Sequence changes in a nanobody directed at the acetolactate synthase small subunit

Target, acetolactate synthase small subunit from Bacteria: MKHTISILLENRFGAFDRVANLFSGKGFNLHSITIGETEIKDVMRMTIVTSGDDQIVDQVLKQLNRLVDTLKVVDLTEHERTERELALITVSYQKGNLQELKNISDIFRGKIVDINNKSIMFEITGPPVKINAAVNVLMPYGIKEMARTGTVALKRGEQINVAKPDLEPV
Starting nanobody, numbered sequentially along the chain: EVQLVESGGGLVQPGGSLRLSCAASGYTDSILAEGWYRQAPGKGREFVAAITRDGFLNYADSVKGRFTISRDNSKNTVYLQMNSLRAEDTAVYYCAALLYGRPPRFYWGQGTQVTVSS

Here is the predicted structure of the unmutated complex.
Amino acid sequence: MKHTISILLENRFGAFDRVANLFSGKGFNLHSITIGETEIKDVMRMTIVTSGDDQIVDQVLKQLNRLVDTLKVVDLTEHERTERELALITVSYQKGNLQELKNISDIFRGKIVDINNKSIMFEITGPPVKINAAVNVLMPYGIKEMARTGTVALKRGEQINVAKPDLEPV
Amino acid sequence: EVQLVESGGGLVQPGGSLRLSCAASGYTDSILAEGWYRQAPGKGREFVAAITRDGFLNYADSVKGRFTISRDNSKNTVYLQMNSLRAEDTAVYYCAALLYGRPPRFYWGQGTQVTVSS
Repeated sequence: MKHTISILLENRFGAFDRVANLFSGKGFNLHSITIGETEIKDVMRMTIVTSGDDQIVDQVLKQLNRLVDTLKVVDLTEHERTERELALITVSYQKGNLQELKNISDIFRGKIVDINNKSIMFEITGPPVKINAAVNVLMPYGIKEMARTGTVALKRGEQINVAKPDLEPV
Repeated sequence: EVQLVESGGGLVQPGGSLRLSCAASGYTDSILAEGWYRQAPGKGREFVAAITRDGFLNYADSVKGRFTISRDNSKNTVYLQMNSLRAEDTAVYYCAALLYGRPPRFYWGQGTQVTVSS
């Protein structure tokens, strides 16, 4: 089962490592990890997309809540949420297929962000399922390289209580 | 291989509506996405709308809010509902299907003329 987990953590030395080790030691498949600053000074948000046994995921969620660095842990998997990712994809091309690659980019609302004699780079943003569909279509042309940010996700309609009473302006 | 047959084009006044249909036959199980492109005289073929196998939709900015793409999987038919038509929508409209392959290939219909008289 795939799980999307959101963690607010204090930006302290070693906090990321402690969180990551709980997943690495449990035999999970980690699909993505993102971490970034929040609107609250010294508070980071980490989004983890992983697959594994639901019972083992529950154990990890309990362990995450016990870490001194974690302020809030939410399993977004069964909640309505907004998910987004950005990908940069460099594809080989020949003169005869440039128009087809442009048409594919149109289908996925991609942007051409670089082009040279041998390759074209697309920027594609959206839900991870959109990125995956675009990659599958582009793969047979010859993807030279790809960089994906990983998933950021927020729960729809939920207030983050830690963010309200203790916020410092950024 | 896939064959695409468009229908529903014609002459319409500004502000009017048309519904285009694209019936697909052949190896339709390989279709990854379907959509509509258009080509006005003296211009290149431009993207209008698409729907992927997974149901993701995309529209060109110029038609967003006025055009709606939909698909009937039981009939292997894709529709383009065009409302609030403008003179600049005048073009030959082409149905397109993107099929799985190495590399994936676009298949195109013969096109249907849409004329919006001002």

Every structure, contact and ranking described here was computed by a structure prediction model, and none was measured in an assay.

The first step placed phenylalanine at Leu98 and valine at Pro103, both in the third CDR loop. The starting nanobody had no dependable predicted placement on the target, so neither old residue could be assigned a contact. The double mutant scored below the start, which remained the parent sequence. It had no dependable placement either, so the contacts offered no explanation.

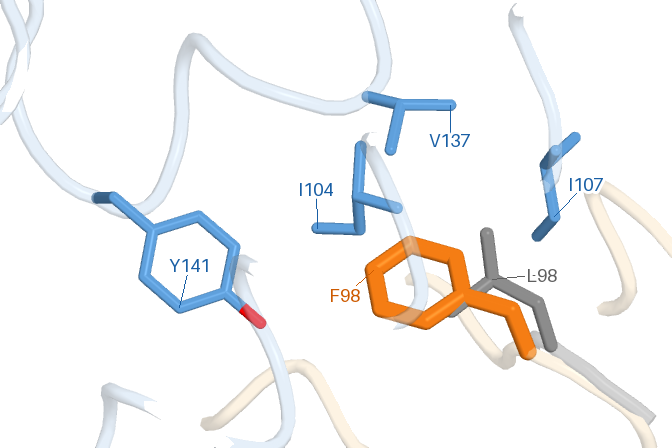
Phenylalanine in place of Leu98, with the old side chain in gray, the new one in orange and the target's Ile104, Ile107, Val137 and Tyr141 in blue. Dashes in these pictures mark polar contacts in a single prediction; the text follows the consensus of the predictions, so the two can differ.

The second step combined phenylalanine in place of Ala50, in the second CDR loop, with tyrosine in place of Leu98 and asparagine in place of Pro103. The parent contacts were still undefined. The three mutations together were predicted to impair binding, and the start was retained. Again no trustworthy placement emerged, and the cause stayed open.

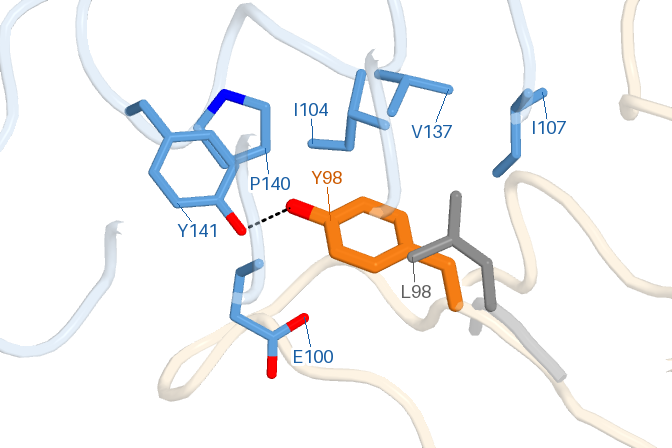
Tyrosine in place of Leu98, near the target's Ile104, Ile107, Pro140 and Tyr141.

In the next step, serine replaced Asn58 in the second CDR loop and isoleucine replaced Gly101 in the third. Neither old residue had a definable contact. The modelled interaction became far stronger, and this double mutant became the new parent sequence. The side chain of Ser58 now hydrogen-bonded to the backbone of the target's Ile107 and lay against that residue, while Ile101 only grazed the target's Tyr141. A small hydroxyl side chain probably suited the spot beside Ile107, although the two mutations were not separated.

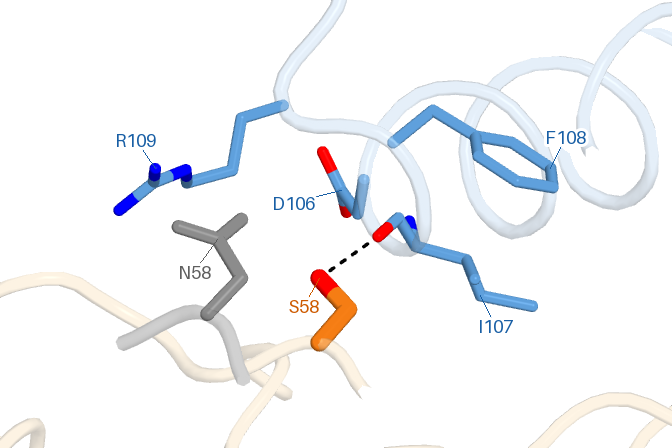
Serine in place of Asn58, with the target's Asp106, Ile107, Phe108 and Arg109.

Tryptophan in place of Tyr59 was then paired with leucine in place of Pro104. In the parent, the backbone of Tyr59 hydrogen-bonded to the target's Arg109, and Pro104 rested against the target's Glu100 and Tyr141. The pair was predicted to bind more weakly, and the parent sequence was unchanged. Trp59 kept the backbone bond and gained contact with the target's Pro169, but Leu104 kept only Tyr141. The binder's Leu98 and Leu99 also lost their contacts with Tyr141, and Pro103 lost the target's Asn97. These losses probably outweighed the extra aromatic contact.

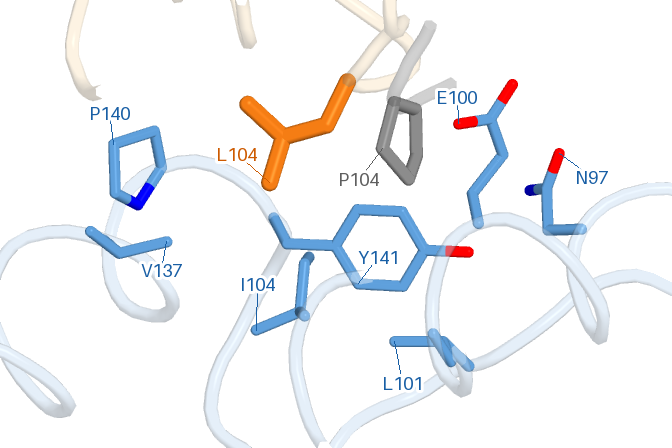
Leucine in place of Pro104, facing the target's Glu100, Pro140 and Tyr141.

Glycine in place of Pro104 came next, together with tryptophan in place of Phe106. Phe106 had touched the target's Glu100, Asn103 and Ile104, and its backbone had hydrogen-bonded to Glu100; Pro104 had its contacts with Glu100 and Tyr141. This version scored far below the parent, which stood. The placement was no longer dependable. Glycine has no side chain with which to cover the target, a possible factor, but the share of each mutation could not be told.

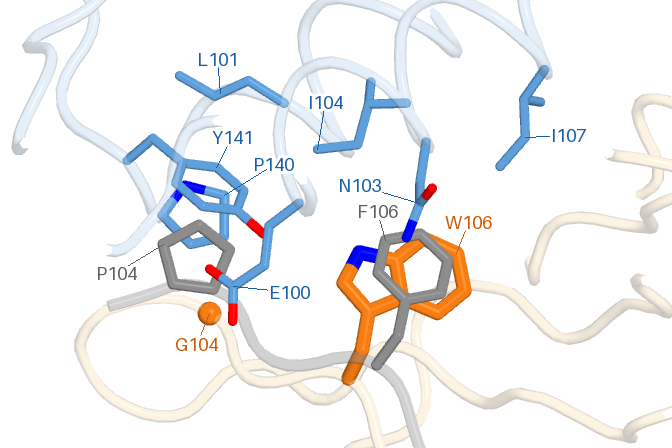
Tryptophan in place of Phe106 and glycine in place of Pro104, with the target's Glu100, Asn103, Ile104 and Tyr141.

Three neighbours in the third CDR loop changed in the following step: tyrosine in place of Arg102, aspartate in place of Pro103 and tyrosine in place of Pro104. Arg102 had hydrogen-bonded through its side chain to the backbone of the target's Pro140 and lain against Tyr141; Pro103 had met Asn97, and Pro104 had met Glu100 and Tyr141. Binding was predicted to be much weaker, so the parent sequence was kept. With the placement lost, no single contact could be blamed.

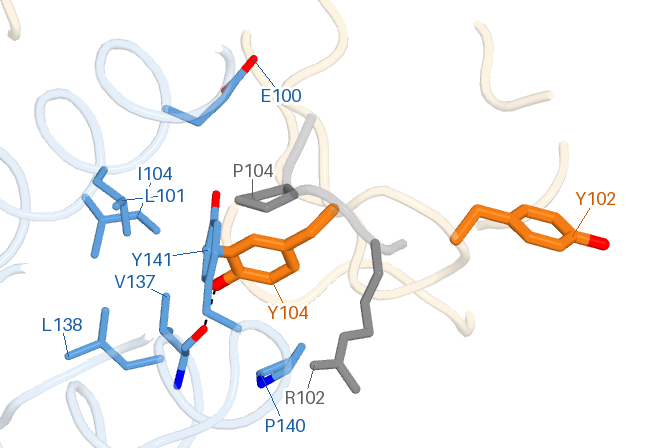
Tyrosine in place of Pro104 and of Arg102, near the target's Glu100, Pro140 and Tyr141.

The next step put leucine in place of Ala33 in the first CDR loop, tyrosine in place of Phe56 in the second and asparagine in place of Tyr100 in the third. Ala33 had lightly met the target's Ile107, Phe56 had covered Phe108, Lys130 and Ala133, and Tyr100 had brushed Tyr141. The triple mutant was predicted to bind more tightly and became the parent sequence. Leu33 now lay against both Ile107 and Val137 of the target, Tyr56 added Val129 to the old contacts, and Asn100 and Pro104 both reached Pro140. Contacts made by the binder's Thr52, Leu98 and Leu99 were lost. The larger nonpolar side chain at position 33 may have contributed, but the three mutations were not tested apart.

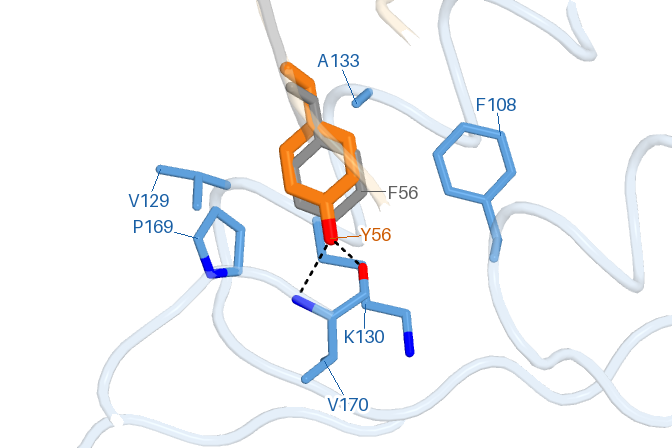
Tyrosine in place of Phe56, with the target's Phe108, Val129, Lys130 and Ala133.

Valine in place of Tyr56, glutamate in place of Tyr59 and histidine in place of Phe106 followed. Tyr56 had covered the target's Phe108, Val129, Lys130 and Ala133, the backbone of Tyr59 had bonded to Arg109, and Phe106 had held Glu100, Asn103 and Ile104. The modelled interaction became far weaker, and the parent sequence remained. No reliable contacts survived at the three positions. Valine lacks the aromatic ring that had covered the target around Phe108, a plausible part of the loss.

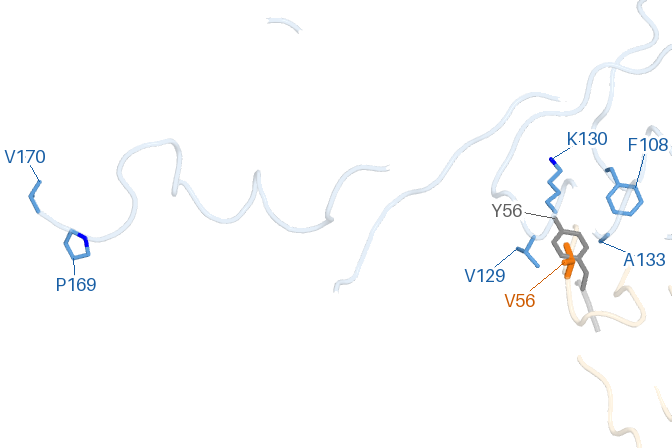
Valine in place of Tyr56, with the target's Phe108, Val129, Lys130 and Ala133.

The next pair was valine in place of Ser58 and glycine in place of Arg105. Ser58 held its hydrogen bond to the backbone of the target's Ile107, and Arg105 touched Glu100 only lightly. The pair was expected to hurt binding severely and was not carried forward. Val58 still lay against Ile107 but, having no hydroxyl, could not make the side-chain hydrogen bond, which probably mattered. Gly105 lightly met Glu100 and Tyr141. Elsewhere, Leu33 lost Val137, Tyr37 lost its bond to the backbone of Asn103, and Phe47 lost Asp106.

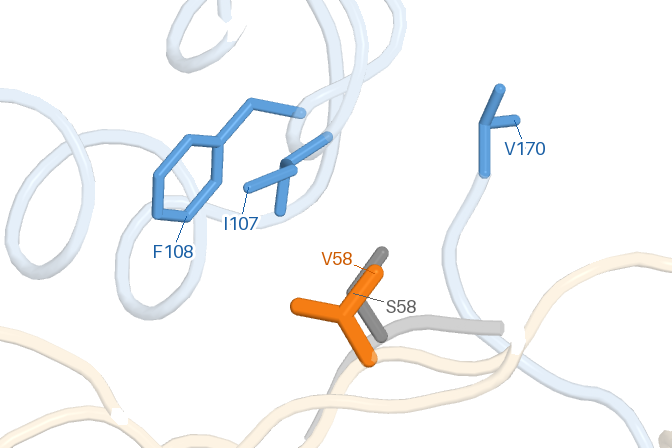
Valine in place of Ser58, with the target's Ile107, Phe108 and Val170.

Phenylalanine in place of Leu33 was then combined with tryptophan in place of Pro104. Leu33 had touched the target's Ile107 and Val137, and Pro104 had touched Pro140 and Tyr141. The combination scored far below the parent, which was kept. Phe33 preserved both of its contacts, whereas Trp104 kept only Pro140; Leu98 also left Ile104, and Asn100 left Pro140. The bulk of tryptophan may have disturbed the loop, though the pairing leaves this uncertain.

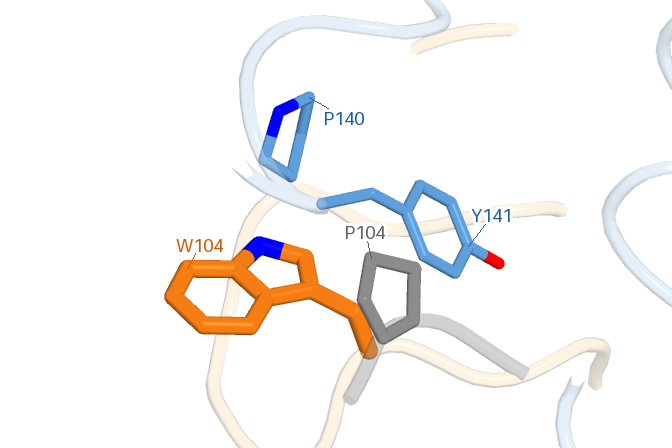
Tryptophan in place of Pro104, with the target's Pro140 and Tyr141.

Alanine in place of Leu33, arginine in place of Ser58 and glutamate in place of Pro104 were tried together. The parent residues touched, respectively, Ile107 and Val137; Ile107, including its backbone; and Pro140 and Tyr141, all on the target. Predicted binding fell sharply, leaving the parent sequence in place. None of the three new residues had a reliable contact. Arginine is much larger than serine and charged, so it may have fitted poorly beside Ile107, but the other two mutations could equally have contributed.

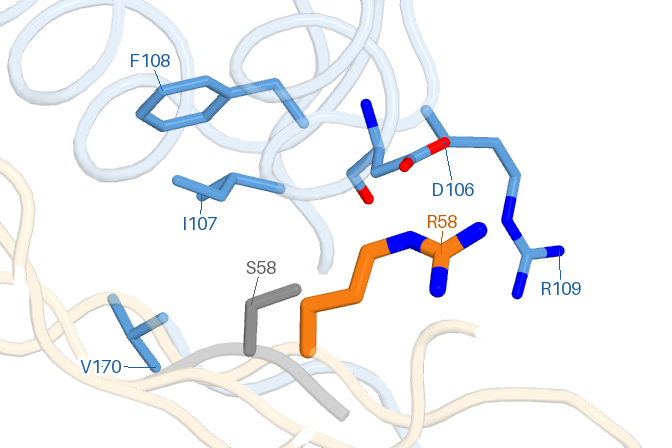
Arginine in place of Ser58, with the target's Asp106, Ile107, Phe108 and Arg109.

Next, lysine replaced Leu98 and tyrosine replaced Pro104. Leu98 had rested against the target's Ile104, and Pro104 against Pro140 and Tyr141. The double mutant was predicted to bind far more weakly, and the parent was retained. Lys98 moved to Tyr141, while Tyr104 kept both old contacts. Thr52 gained Phe108 and Ala133, Phe106 gained Ile107, and Asn100 lost Pro140. A charged lysine was probably a poor substitute for leucine beside nonpolar Ile104.

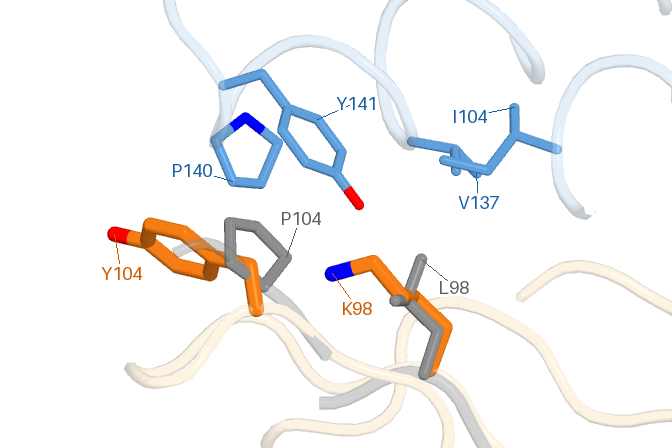
Tyrosine in place of Pro104 and lysine in place of Leu98, with the target's Ile104, Pro140 and Tyr141.

Valine in place of Ile101 was paired with tryptophan in place of Phe106. Ile101 had no steady contact with the target; Phe106 touched Glu100, Asn103 and Ile104 and made its backbone bond to Glu100. The predicted strength was essentially unchanged, and the parent sequence was kept. Val101 likewise had no steady contact. Trp106 retained Glu100 and Asn103 but lost Ile104 and the backbone bond, while Leu98 gained Tyr141. Another large aromatic side chain may have been enough to preserve most of the effect.

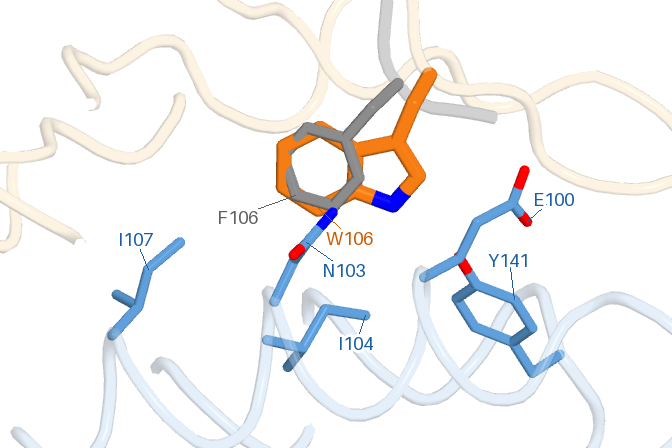
Tryptophan in place of Phe106, with the target's Glu100, Asn103, Ile104 and Ile107.

The following step set serine in place of Pro104 and tyrosine in place of Phe106. The old residues had the contacts already described, with Pro140 and Tyr141 for the first and Glu100, Asn103 and Ile104 for the second. Together they were predicted to impair binding, and the parent sequence stayed. Ser104 kept Tyr141 but lost Pro140; Tyr106 lost Ile104 and the backbone bond to Glu100. Thr52 gained Phe108. Serine, smaller and more polar than proline, probably covered the target less well.

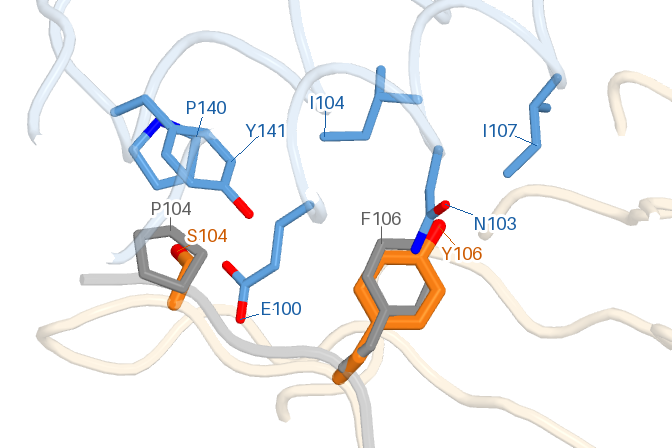
Tyrosine in place of Phe106 and serine in place of Pro104, with the target's Glu100, Ile104, Pro140 and Tyr141.

Valine in place of Leu33 and leucine in place of Tyr56 were introduced together. Leu33 had spanned the target's Ile107 and Val137, and Tyr56 had covered Phe108, Val129, Lys130 and Ala133. The modelled interaction weakened greatly, and the pair was set aside. Val33 kept only Ile107, and Leu56 only Phe108 and Lys130. Leu32 also lost Pro140, despite new contacts from Thr52 to Phe108 and Phe106 to Ile107. Both replacements offered less surface, a likely reason for the decline.

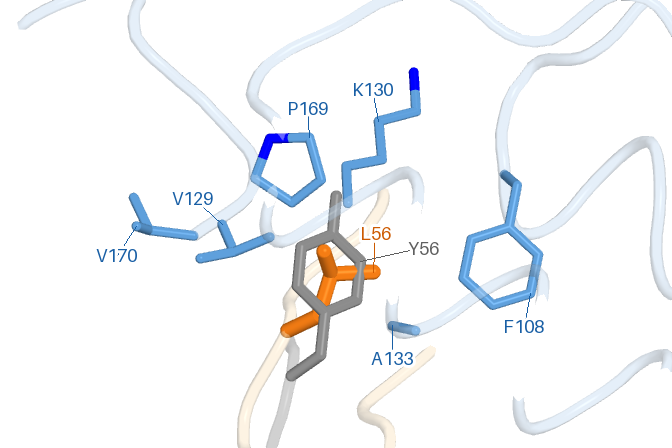
Leucine in place of Tyr56, with the target's Phe108, Val129, Lys130 and Ala133.

Serine in place of Asp54 then accompanied glutamine in place of Tyr56. Asp54 had hydrogen-bonded to the target's Asn136, and Tyr56 had its four contacts. This version scored below the parent, which was kept. Ser54 merely grazed Ala133, and Gln56 lost Phe108. Leu32 also lost Pro140. The binder's Lys64 gained a salt bridge with Glu168, Thr52 gained Phe108 and Phe106 gained Ile107, yet these did not compensate. Glutamine's lack of an aromatic ring was a probable handicap.

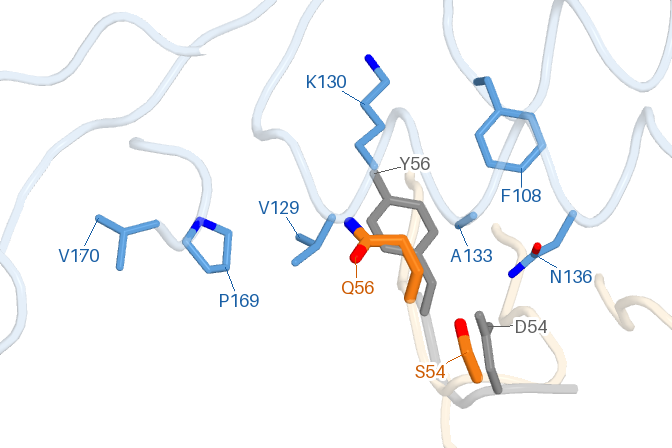
Glutamine in place of Tyr56 and serine in place of Asp54, with the target's Phe108, Lys130, Ala133 and Asn136.

Three mutations followed: valine in place of Leu32, asparagine in place of Asp54 and tyrosine in place of Leu57. Leu32 had rested against the target's Pro140, Asp54 had bonded to Asn136, and Leu57 had lightly met Pro169. Binding was predicted to be weaker, and the parent sequence persisted. Val32 made only slight contact with Val137, Asn54 lay against Ala133 without the bond to Asn136, and Tyr57 had no steady contact. Thr52 gained Phe108 and Leu98 gained Tyr141. The lost hydrogen bond was one likely cause among several.

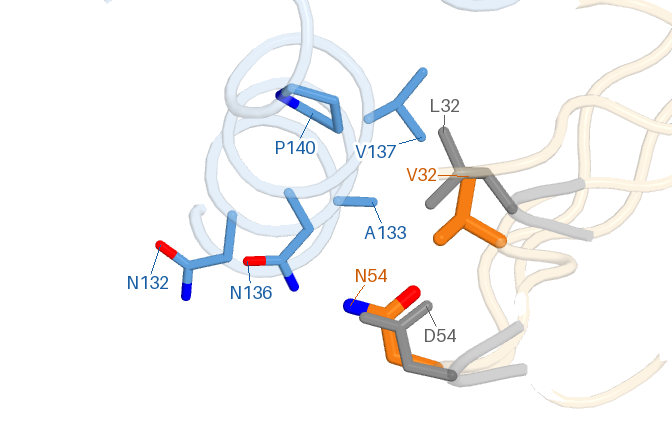
Asparagine in place of Asp54 and valine in place of Leu32, with the target's Ala133, Asn136, Val137 and Pro140.

Valine in place of Leu33, asparagine in place of Thr52 and tyrosine in place of Phe106 formed another triple mutant. Leu33 and Phe106 had their established contacts, and Thr52 lightly met the target's Phe108 and Val137. The set scored far below the parent, which was not replaced. Yet Val33 and Tyr106 kept every listed contact, Asn52 added a light touch to Ala133, and Leu98 gained Tyr141. The contacts therefore did not explain the fall.

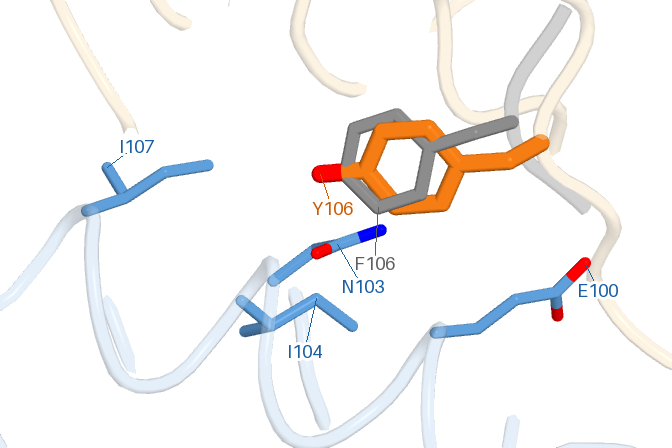
Tyrosine in place of Phe106, with the target's Glu100, Asn103, Ile104 and Ile107.

The best-ranked design was thus the parent sequence carrying Leu33, Tyr56, Ser58, Asn100 and Ile101. It ranked far above the start, with a predicted interface of moderate confidence.

Best-ranked nanobody: EVQLVESGGGLVQPGGSLRLSCAASGYTDSILLEGWYRQAPGKGREFVAAITRDGYLSYADSVKGRFTISRDNSKNTVYLQMNSLRAEDTAVYYCAALLNIRPPRFYWGQGTQVTVSS

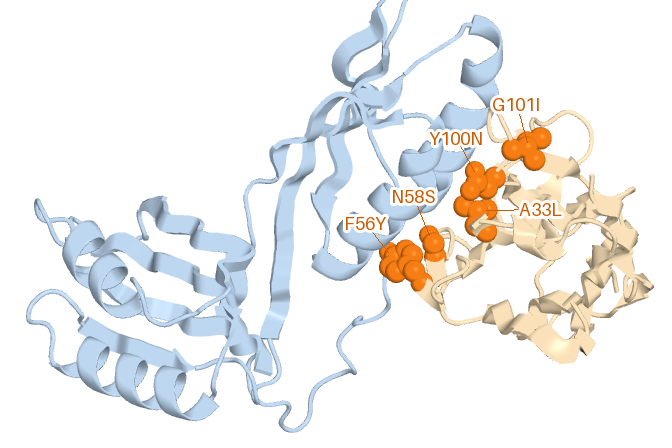
The whole final complex, with the target in pale blue, the binder in pale orange and the side chains that differ from the start as orange spheres.

For this target, the predictions favored a binder that covers the nonpolar patch around Ile107, Phe108 and Val137 and reaches Pro140 and Tyr141 with its third CDR loop. Position 58 favored a small hydroxyl side chain; valine and arginine there both accompanied large losses. Position 33 favored leucine, and position 56 an aromatic residue, with tyrosine present in the best design. Asp54 appeared useful for its bond to Asn136, since both versions lacking it ranked lower. Pro104 was best left alone: every replacement, whether small, bulky or charged, came with a decline, though never in isolation. Position 106 favored a large aromatic residue; tryptophan held level in one pairing, while tyrosine appeared only in weaker combinations. Leu98 seemed better nonpolar than charged. The benefit of Ile101 remained unexplained, as it made no steady contact and valine beside Trp106 did about as well. The predictions advised against losing the aromatic ring at 56, the hydroxyl at 58 or the proline at 104. Because most mutations were tested together, these preferences are tentative.